Engineer: The target is a ribbon-helix-helix domain-containing protein from Alphaproteobacteria.

Target sequence: MGVAELIKRSVTLRGHRTSVALEAAFWAALDEWAVRRGVPVAQLILDADLKRGSQGLASTLRVELLAAARRGELSPHKP

Starting binder sequence: SAEKRQEIFKKFLELFNEFIRMRQAVASILAKGEDGSPAARARIKKLRERMDEAEKKFRKLQKEMDALEAAEEEEEQ

Computed backbone of the complex, before any changes:
Amino acid sequence: MGVAELIKRSVTLRGHRTSVALEAAFWAALDEWAVRRGVPVAQLILDADLKRGSQGLASTLRVELLAAARRGELSPHKP
Amino acid sequence: SAEKRQEIFKKFLELFNEFIRMRQAVASILAKGEDGSPAARARIKKLRERMDEAEKKFRKLQKEMDALEAAEEEEEQ
């Protein structure tokens, strides 16, 4: 029922605490991708933050996850 | 609104998972080594076309979500 609800995780980016809100399925995908890449999730979030320009951070992360999926780096995630 | 956000997210998740399943189907054909047959090539092409269409829909939904997230940030001020 609450699969669409946003889950916030706090992460430190360049010395500042930032709250990132994503749905559980996208957090699971990001966690899987981090394992695949051999880096912490915080590093993937930092990379997205650095490249996003004026886009929202959550928006950038979802697009990055789709690109990872296109490369075959992700499995389907349940809601 | 929370209801609108839920509707967009359900579509996000459906497209995201459909995209991954189509990618896995392409990988399965390639792993069997059948990618040279006309039938396999046609199937891969169809799957890739469907993946491109799903990506377009995903990006449109992302723009809708961006607008909702921006509006929610303004309301929190």

Analyst: All structures and binding changes here are computed predictions, not measurements.

Engineer: The starting binder is our baseline. Its E55, in helix 2, packs on the target's L66 and forms a salt bridge with R70. Is E55I predicted to be good or bad for binding?

Analyst: Bad, so the baseline stays. The mutant has no reliably modelled pose, but isoleucine cannot pair with the target's arginine, and that probably costs it.

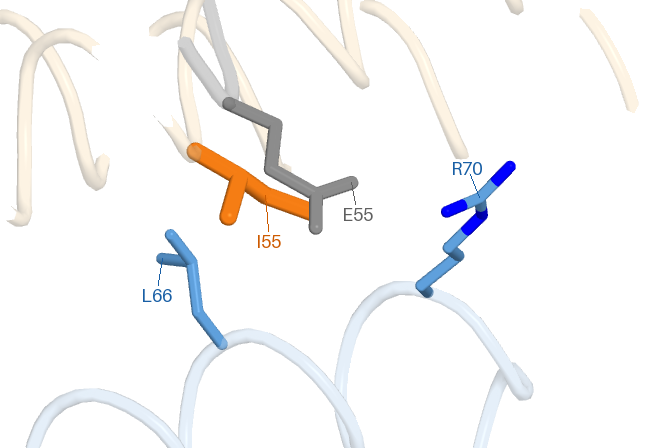
E55I beside the target's L66 and R70, with the old side chain gray, the new one orange and target residues blue. Dashes in these pictures mark polar contacts in a single prediction; the text goes by what most predictions agree on, which may be fewer bonds.

Engineer: In binder helix 1, I20 rests on the target's A69 and L74 to P76, R21 grazes P76, and R23 touches G72 and hydrogen-bonds to R70's backbone. Summarise the predicted consequence of I20F, R21A and R23W together.

Analyst: Greatly reduced binding, so none is kept. No convincing pose emerges. The aromatic rings may crowd this target loop, but no single substitution can be blamed.

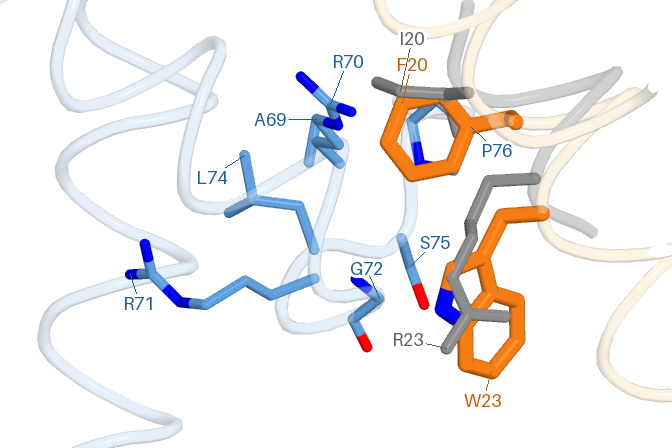
I20F and R23W near the target's A69, R70, G72 and P76.

Engineer: The binder's F12, in helix 1, packs against the target's F26 and R62. Does F12L leave predicted binding intact?

Analyst: Yes, and it improves it greatly, becoming the baseline. Leucine only brushes those residues, but binder F58 gains contact with target V63, binder Q62 packs on target R62, and binder D66 hydrogen-bonds to target G56's backbone. The smaller side chain may let helix 2 settle closer.

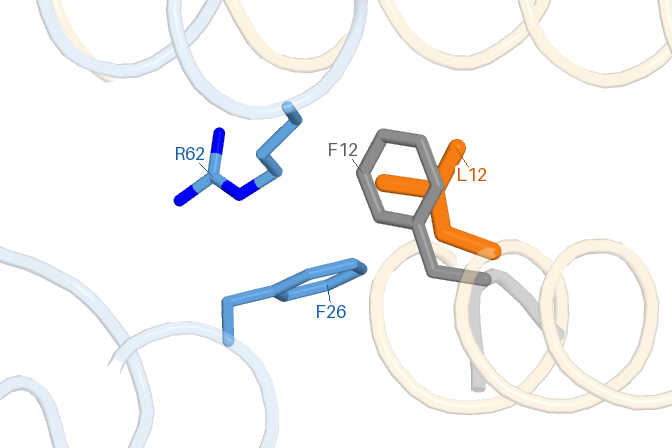
F12L with the target's F26 and R62.

Engineer: Binder F9, in helix 1, contacts the target's V3, A4, E23 and F26. Binder F19 lies on target L66, A69 and R70, and binder D52, in helix 2, pairs with R70. Does F9W with F19Y and D52S retain, exceed or fall short of the baseline's predicted binding?

Analyst: It falls far short and is dropped. Y19 keeps the old contacts, but W9 reaches only E23 and S52 loses the salt bridge. Binder R5 also loses its bonds to target A4 and E23, although binder Q6 now hydrogen-bonds to A4. Weakening at both ends of the interface could explain the result.

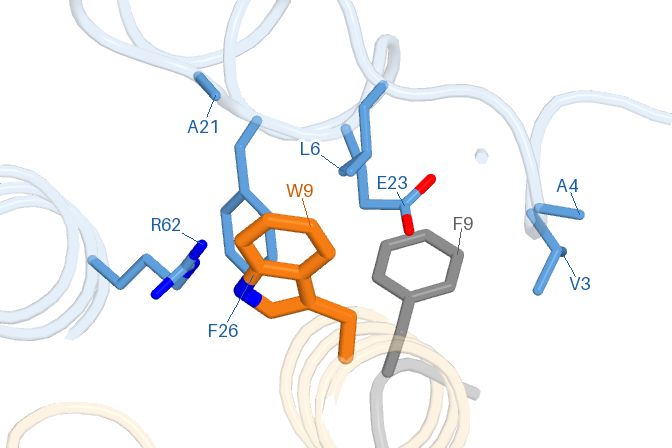
F9W among the target's V3, A4, E23 and F26.

Engineer: Binder F9 and F19 have those same contacts, and L13, between them, touches the target's A25 and P79. Is F9E with L13F and F19W good or bad for modelled binding?

Analyst: Very bad, and the baseline stands. The pose is too uncertain to read. Glutamate might repel the target's E23, or the larger rings might not fit.

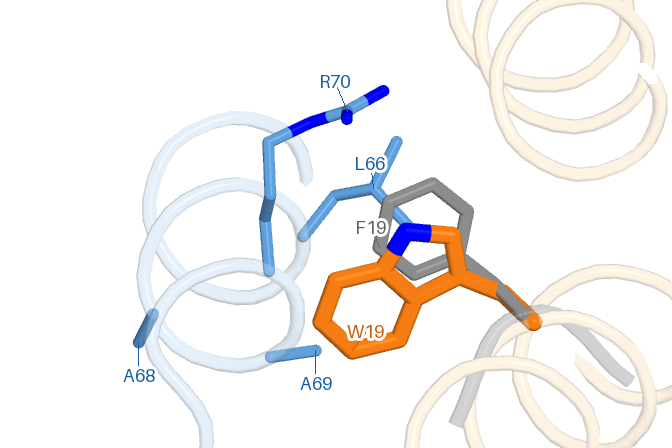
F19W, laid onto the earlier design's pose, near the target's L66, A69 and R70.

Engineer: Binder R5 hydrogen-bonds to target A4's backbone, touches L6 and pairs with E23, while sitting near the like-charged R62. Binder F9 is as before. Binder Q62, in helix 2, packs on and hydrogen-bonds to target S59 and R62. What is the predicted consequence of R5K, F9R and Q62L?

Analyst: Enhanced binding, and all three enter the baseline. K5 makes no lasting contact, while R9 takes over the interactions with A4, L6 and E23. L62 keeps the packing without the hydrogen bonds, and binder L13 shifts from target A25 toward V3, A4 and E23. Moving the arginine may preserve its useful bonds while easing repulsion from target R62, though the credit cannot be divided.

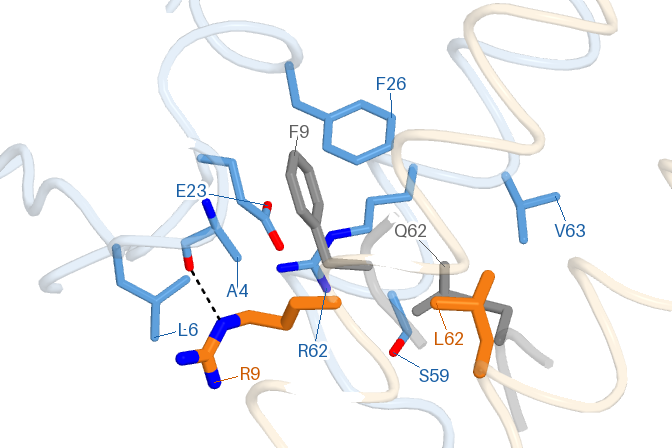
F9R and Q62L with the target's A4, L6, E23, S59 and R62.

Engineer: Binder R9 now bonds to target A4's backbone and E23, and packs on L6 and E23. Does R9P leave predicted binding intact?

Analyst: No, it impairs binding, so arginine stays. Proline touches all those residues but supplies neither the hydrogen bond nor the salt bridge. It may also distort helix 1.

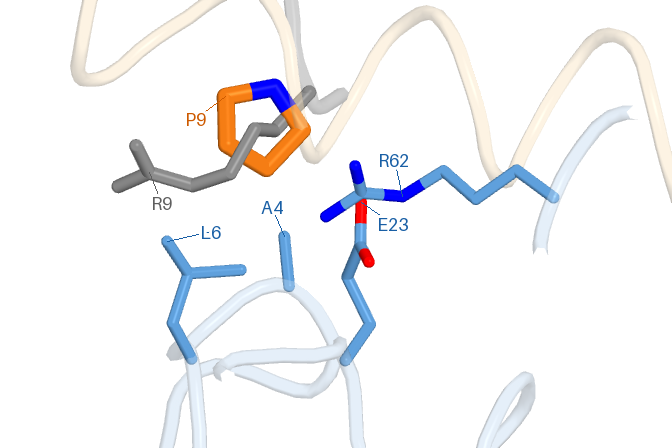
R9P beside the target's A4, L6 and E23.

Engineer: Binder L13 packs on the target's V3, A4, E23 and F26. Does L13T retain, exceed or fall short of the baseline's predicted binding?

Analyst: It retains it, and without a gain we keep leucine. Threonine trades the packing for a hydrogen bond to target V3's backbone, which may compensate. Binder R9's salt bridge and binder D66's bond to target G56 also disappear, suggesting neither is indispensable.

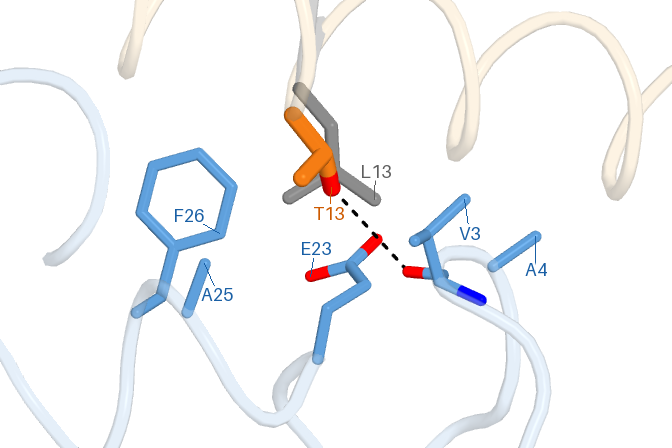
L13T near the target's V3, A4, E23 and F26.

Engineer: S37, in a binder loop, has no persistent contact with the target. Is S37M expected to be good or bad for binding?

Analyst: Neither, so the baseline is unchanged. Methionine makes no lasting contact either, presumably because the loop is too distant.

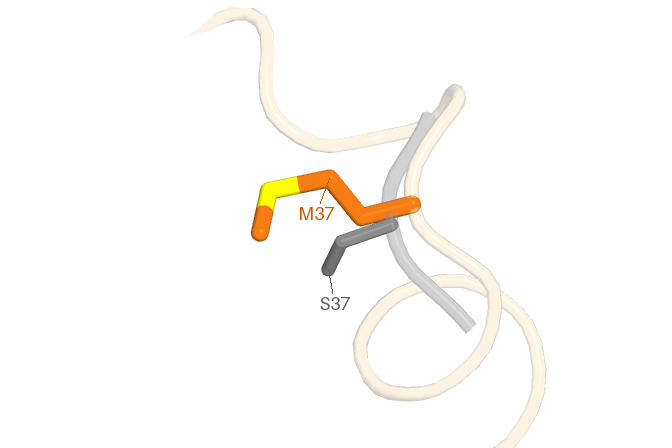
S37M, with no target residue close enough to draw.

Engineer: A2, at the start of binder helix 1, also lacks steady target contact. Summarise the predicted consequence of A2K.

Analyst: Essentially unaltered binding, and alanine stays. The lysine finds no partner, so its charge probably matters little here.

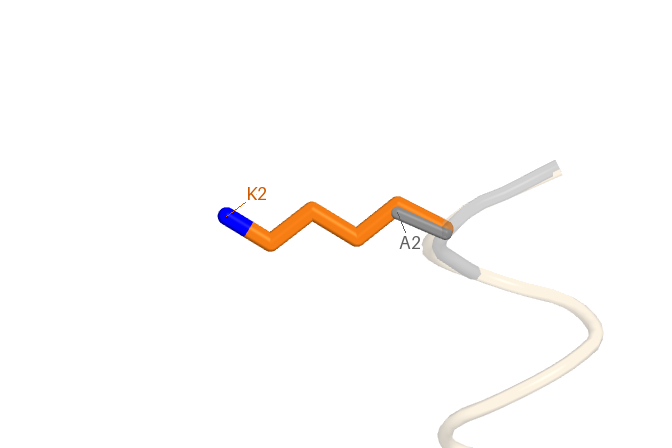
A2K, with no target residue near enough to appear.

Engineer: Binder L13 sits on the target's V3 to F26 patch just described, binder R23 touches target R70 and bonds to its backbone, and binder E55 contacts target L66 and pairs with R70. Does L13A with R23F and E55K leave modelled binding intact?

Analyst: No, it impairs binding severely and is discarded. A13 touches only V3, F23 lies against G72 and S75 without the hydrogen bond, and K55 keeps only L66. Binder M51 also leaves R70, and binder R9 loses its salt bridge. Reversing the charge beside R70 is a plausible cause, though it isn't isolated.

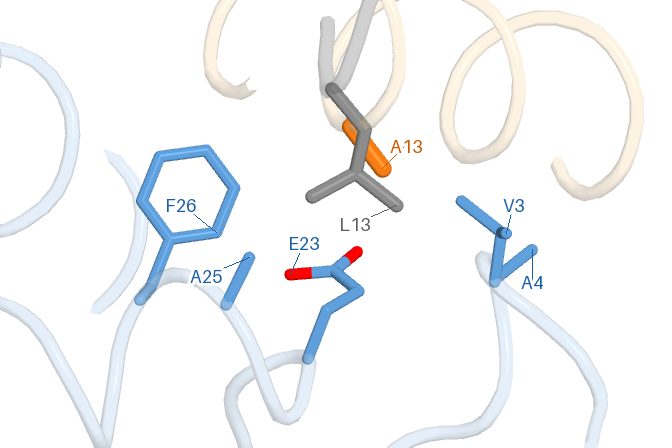
L13A with the target's V3, A4, E23 and F26.

Engineer: Next, binder L13 changes alongside A27 in helix 1 and M65 in helix 2, neither of which holds a target contact. Does L13S with A27K and M65L retain, exceed or fall short of the baseline's predicted binding?

Analyst: It retains it, without replacing the baseline. Like threonine, serine hydrogen-bonds to target V3's backbone. K27 stays clear of the target and L65 just skims its R62. A small hydroxyl side chain seems able to stand in for leucine's packing.

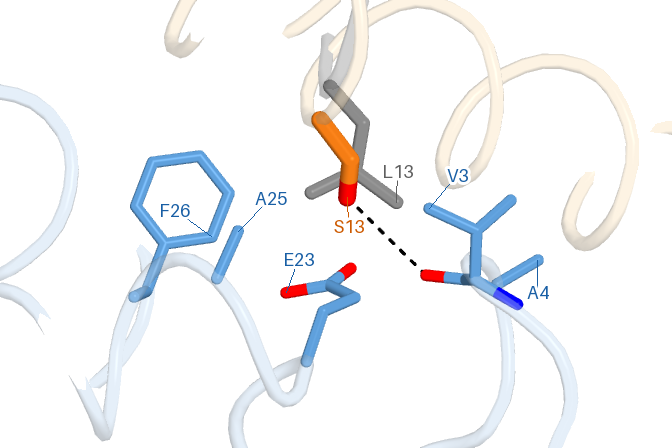
L13S near the target's V3, A4, E23 and F26.

Engineer: Binder R23 packs on target R70 and hydrogen-bonds to its backbone. Is R23K predicted to be good or bad for binding?

Analyst: Neither, and we keep arginine. Lysine preserves both interactions, although binder M51 slips off R70. Either long hydrogen-bond donor apparently serves.

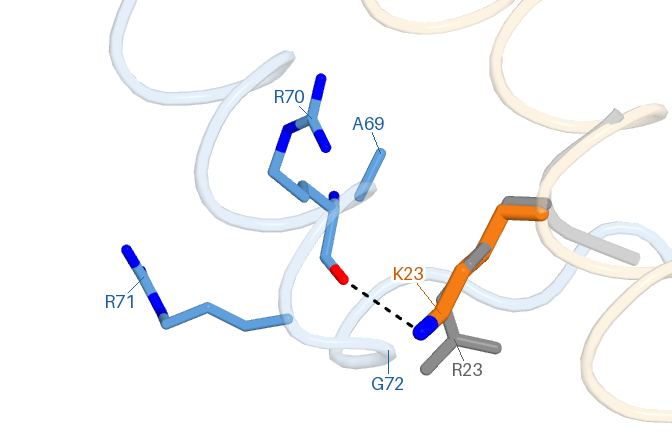
R23K beside the target's A69, R70 and G72.

Engineer: Binder I20 now only grazes target A69, while M22 and A27, also in helix 1, have no stable contacts. What do I20V, M22W and A27Q do to predicted binding?

Analyst: They leave it about the same and aren't adopted. Valine lightly touches target A69 and P76, W22 and Q27 remain unengaged, and binder R23 adds a bond to A69's backbone. These substitutions are probably too peripheral to matter much.

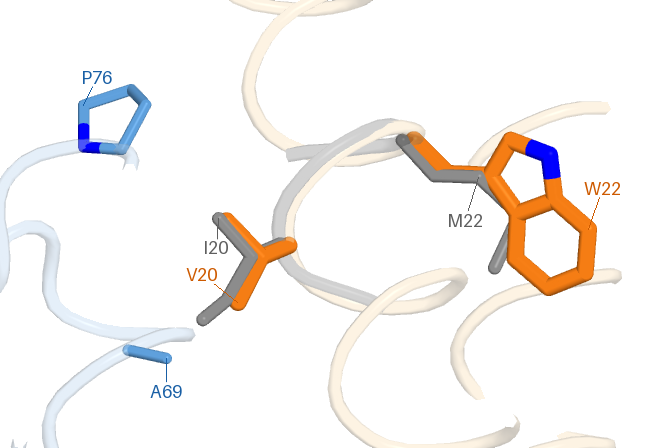
I20V and M22W with the target's A69 and P76.

Engineer: Binder D52 forms a salt bridge with target R70. Does D52E leave predicted binding intact?

Analyst: Yes, essentially untouched, so aspartate stays. Glutamate keeps the bridge, while binder M51 loses its R70 contact. The position appears to tolerate either length of acid.

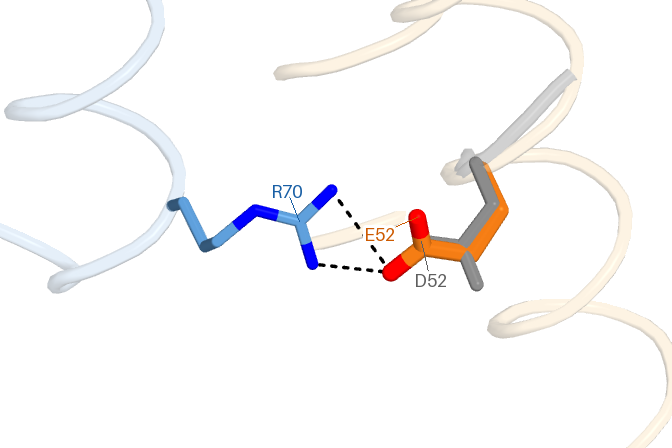
D52E beside the target's R70.

Engineer: Binder L12 makes only glancing contact with target F26 and R62. Does L12Q retain, exceed or fall short of the baseline's predicted binding?

Analyst: It falls short, so leucine remains. Glutamine's contacts are just as light and don't explain the loss. Elsewhere, binder L13 leaves target V3 and A4, and binder M51 leaves R70, while binder F16 and I20 reach target L74. Given phenylalanine's poorer showing too, the position may prefer a medium-sized nonpolar residue.

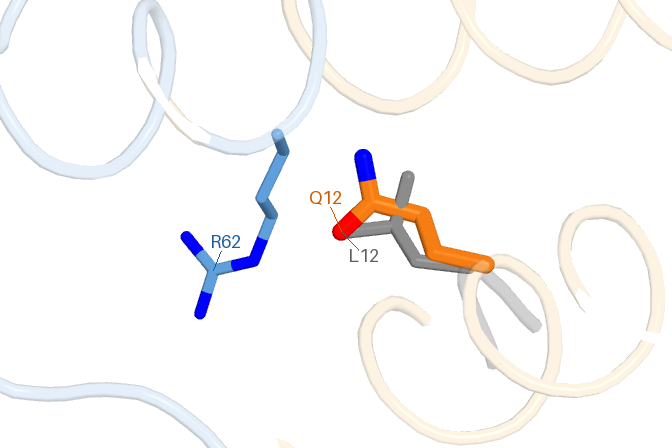
L12Q near the target's R62.

Engineer: Binder F16, in helix 1, packs on the target's F26, A29, L65 and L66. Binder F19 covers target L66, A69 and R70, and binder R23 bonds to R70's backbone. Is F16M with F19R and R23L good or bad for computed binding?

Analyst: Very bad, and nothing carries forward. No dependable pose is found. Removing both rings probably undermines the hydrophobic centre, and leucine cannot make R23's hydrogen bond, but these effects can't be separated.

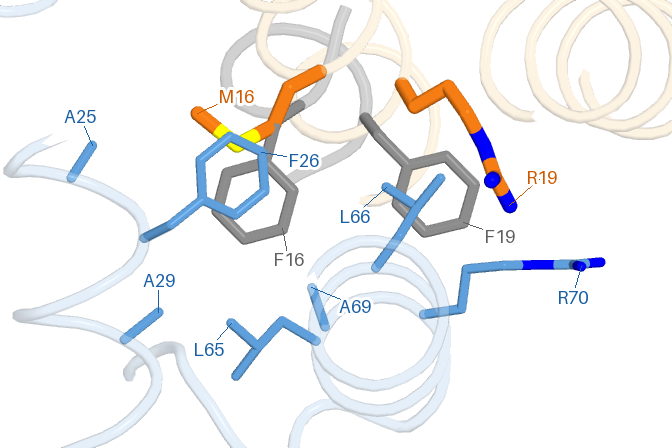
F16M and F19R among the target's F26, A29, L65, L66, A69 and R70.

Engineer: Binder L13 contacts target V3, A4, E23 and F26, binder I20 brushes target A69, and binder E55 contacts target L66 and R70. Summarise the predicted consequence of L13R, I20A and E55F.

Analyst: Sharply reduced binding, so the baseline holds. R13 scarcely reaches A4, A20 loses contact, and F55 packs on L66 and A67 without a salt bridge. Binder R9 loses its bond to A4 and its packing on E23, and binder F16 leaves target L65. The lost acid may matter again, and arginine may disturb its neighbours.

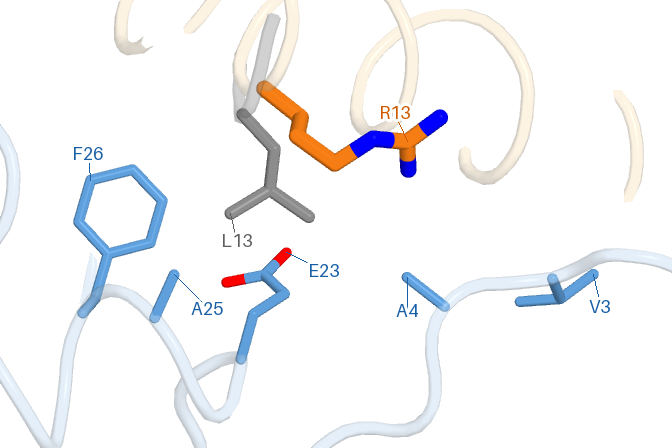
L13R near the target's V3, A4, E23 and F26.

Engineer: Binder D66, in helix 2, hydrogen-bonds to target S59 and G56's backbone. Does D66S leave predicted binding intact?

Analyst: Yes, it is largely unaffected, and the baseline stays. Serine loses both bonds and binder L13 leaves target A4. Hydrogen bonds at this edge may be worth little more than bonds to water.

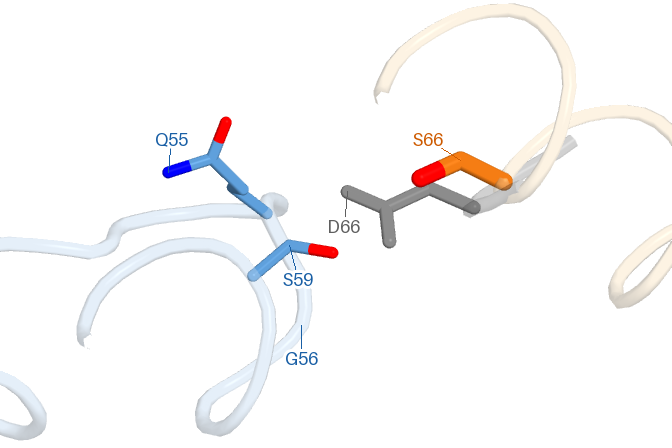
D66S beside the target's Q55, G56 and S59.

Engineer: Which design is best overall?

Analyst: The baseline carrying F12L, R5K, F9R and Q62L. It has a confidently modelled interface and far better predicted binding than the start.

Final binder sequence: SAEKKQEIRKKLLELFNEFIRMRQAVASILAKGEDGSPAARARIKKLRERMDEAEKKFRKLLKEMDALEAAEEEEEQ

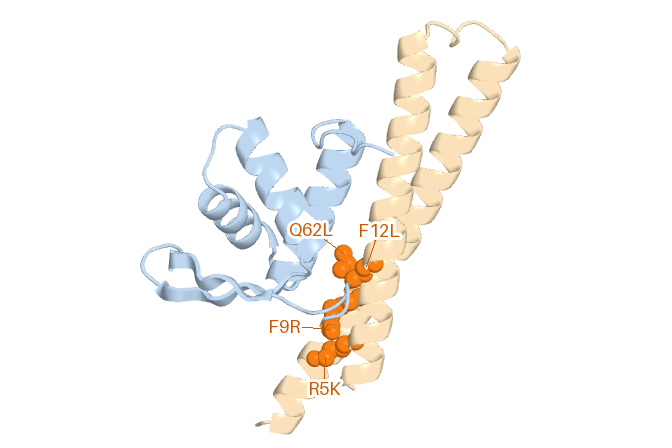
The final complex, with the target pale blue, the binder pale orange and side chains that differ from the start as orange spheres.

Engineer: What does this target want from a binder?

Analyst: The predictions favor a hydrophobic centre, with binder F16, F19 and F58 covering the target's surface around F26 and L66, although none was changed alone. Binder position 12 does best with leucine, ahead of phenylalanine or glutamine.

Around target R70, they favor glutamate at binder position 55, either acid at 52, and arginine or lysine at 23 to reach the backbone. Near target A4 and E23, they favor arginine at binder position 9, which arrived together with K5 and L62. Binder position 13 accepts leucine, threonine or serine, while 2, 37 and 66 tolerated the substitutions tried.

They argue against proline at 9 and against removing the acid at 55, since every mutant lacking it fared worse. Larger rings at 9, 20 or 23 also look risky, though that evidence comes only from combined substitutions.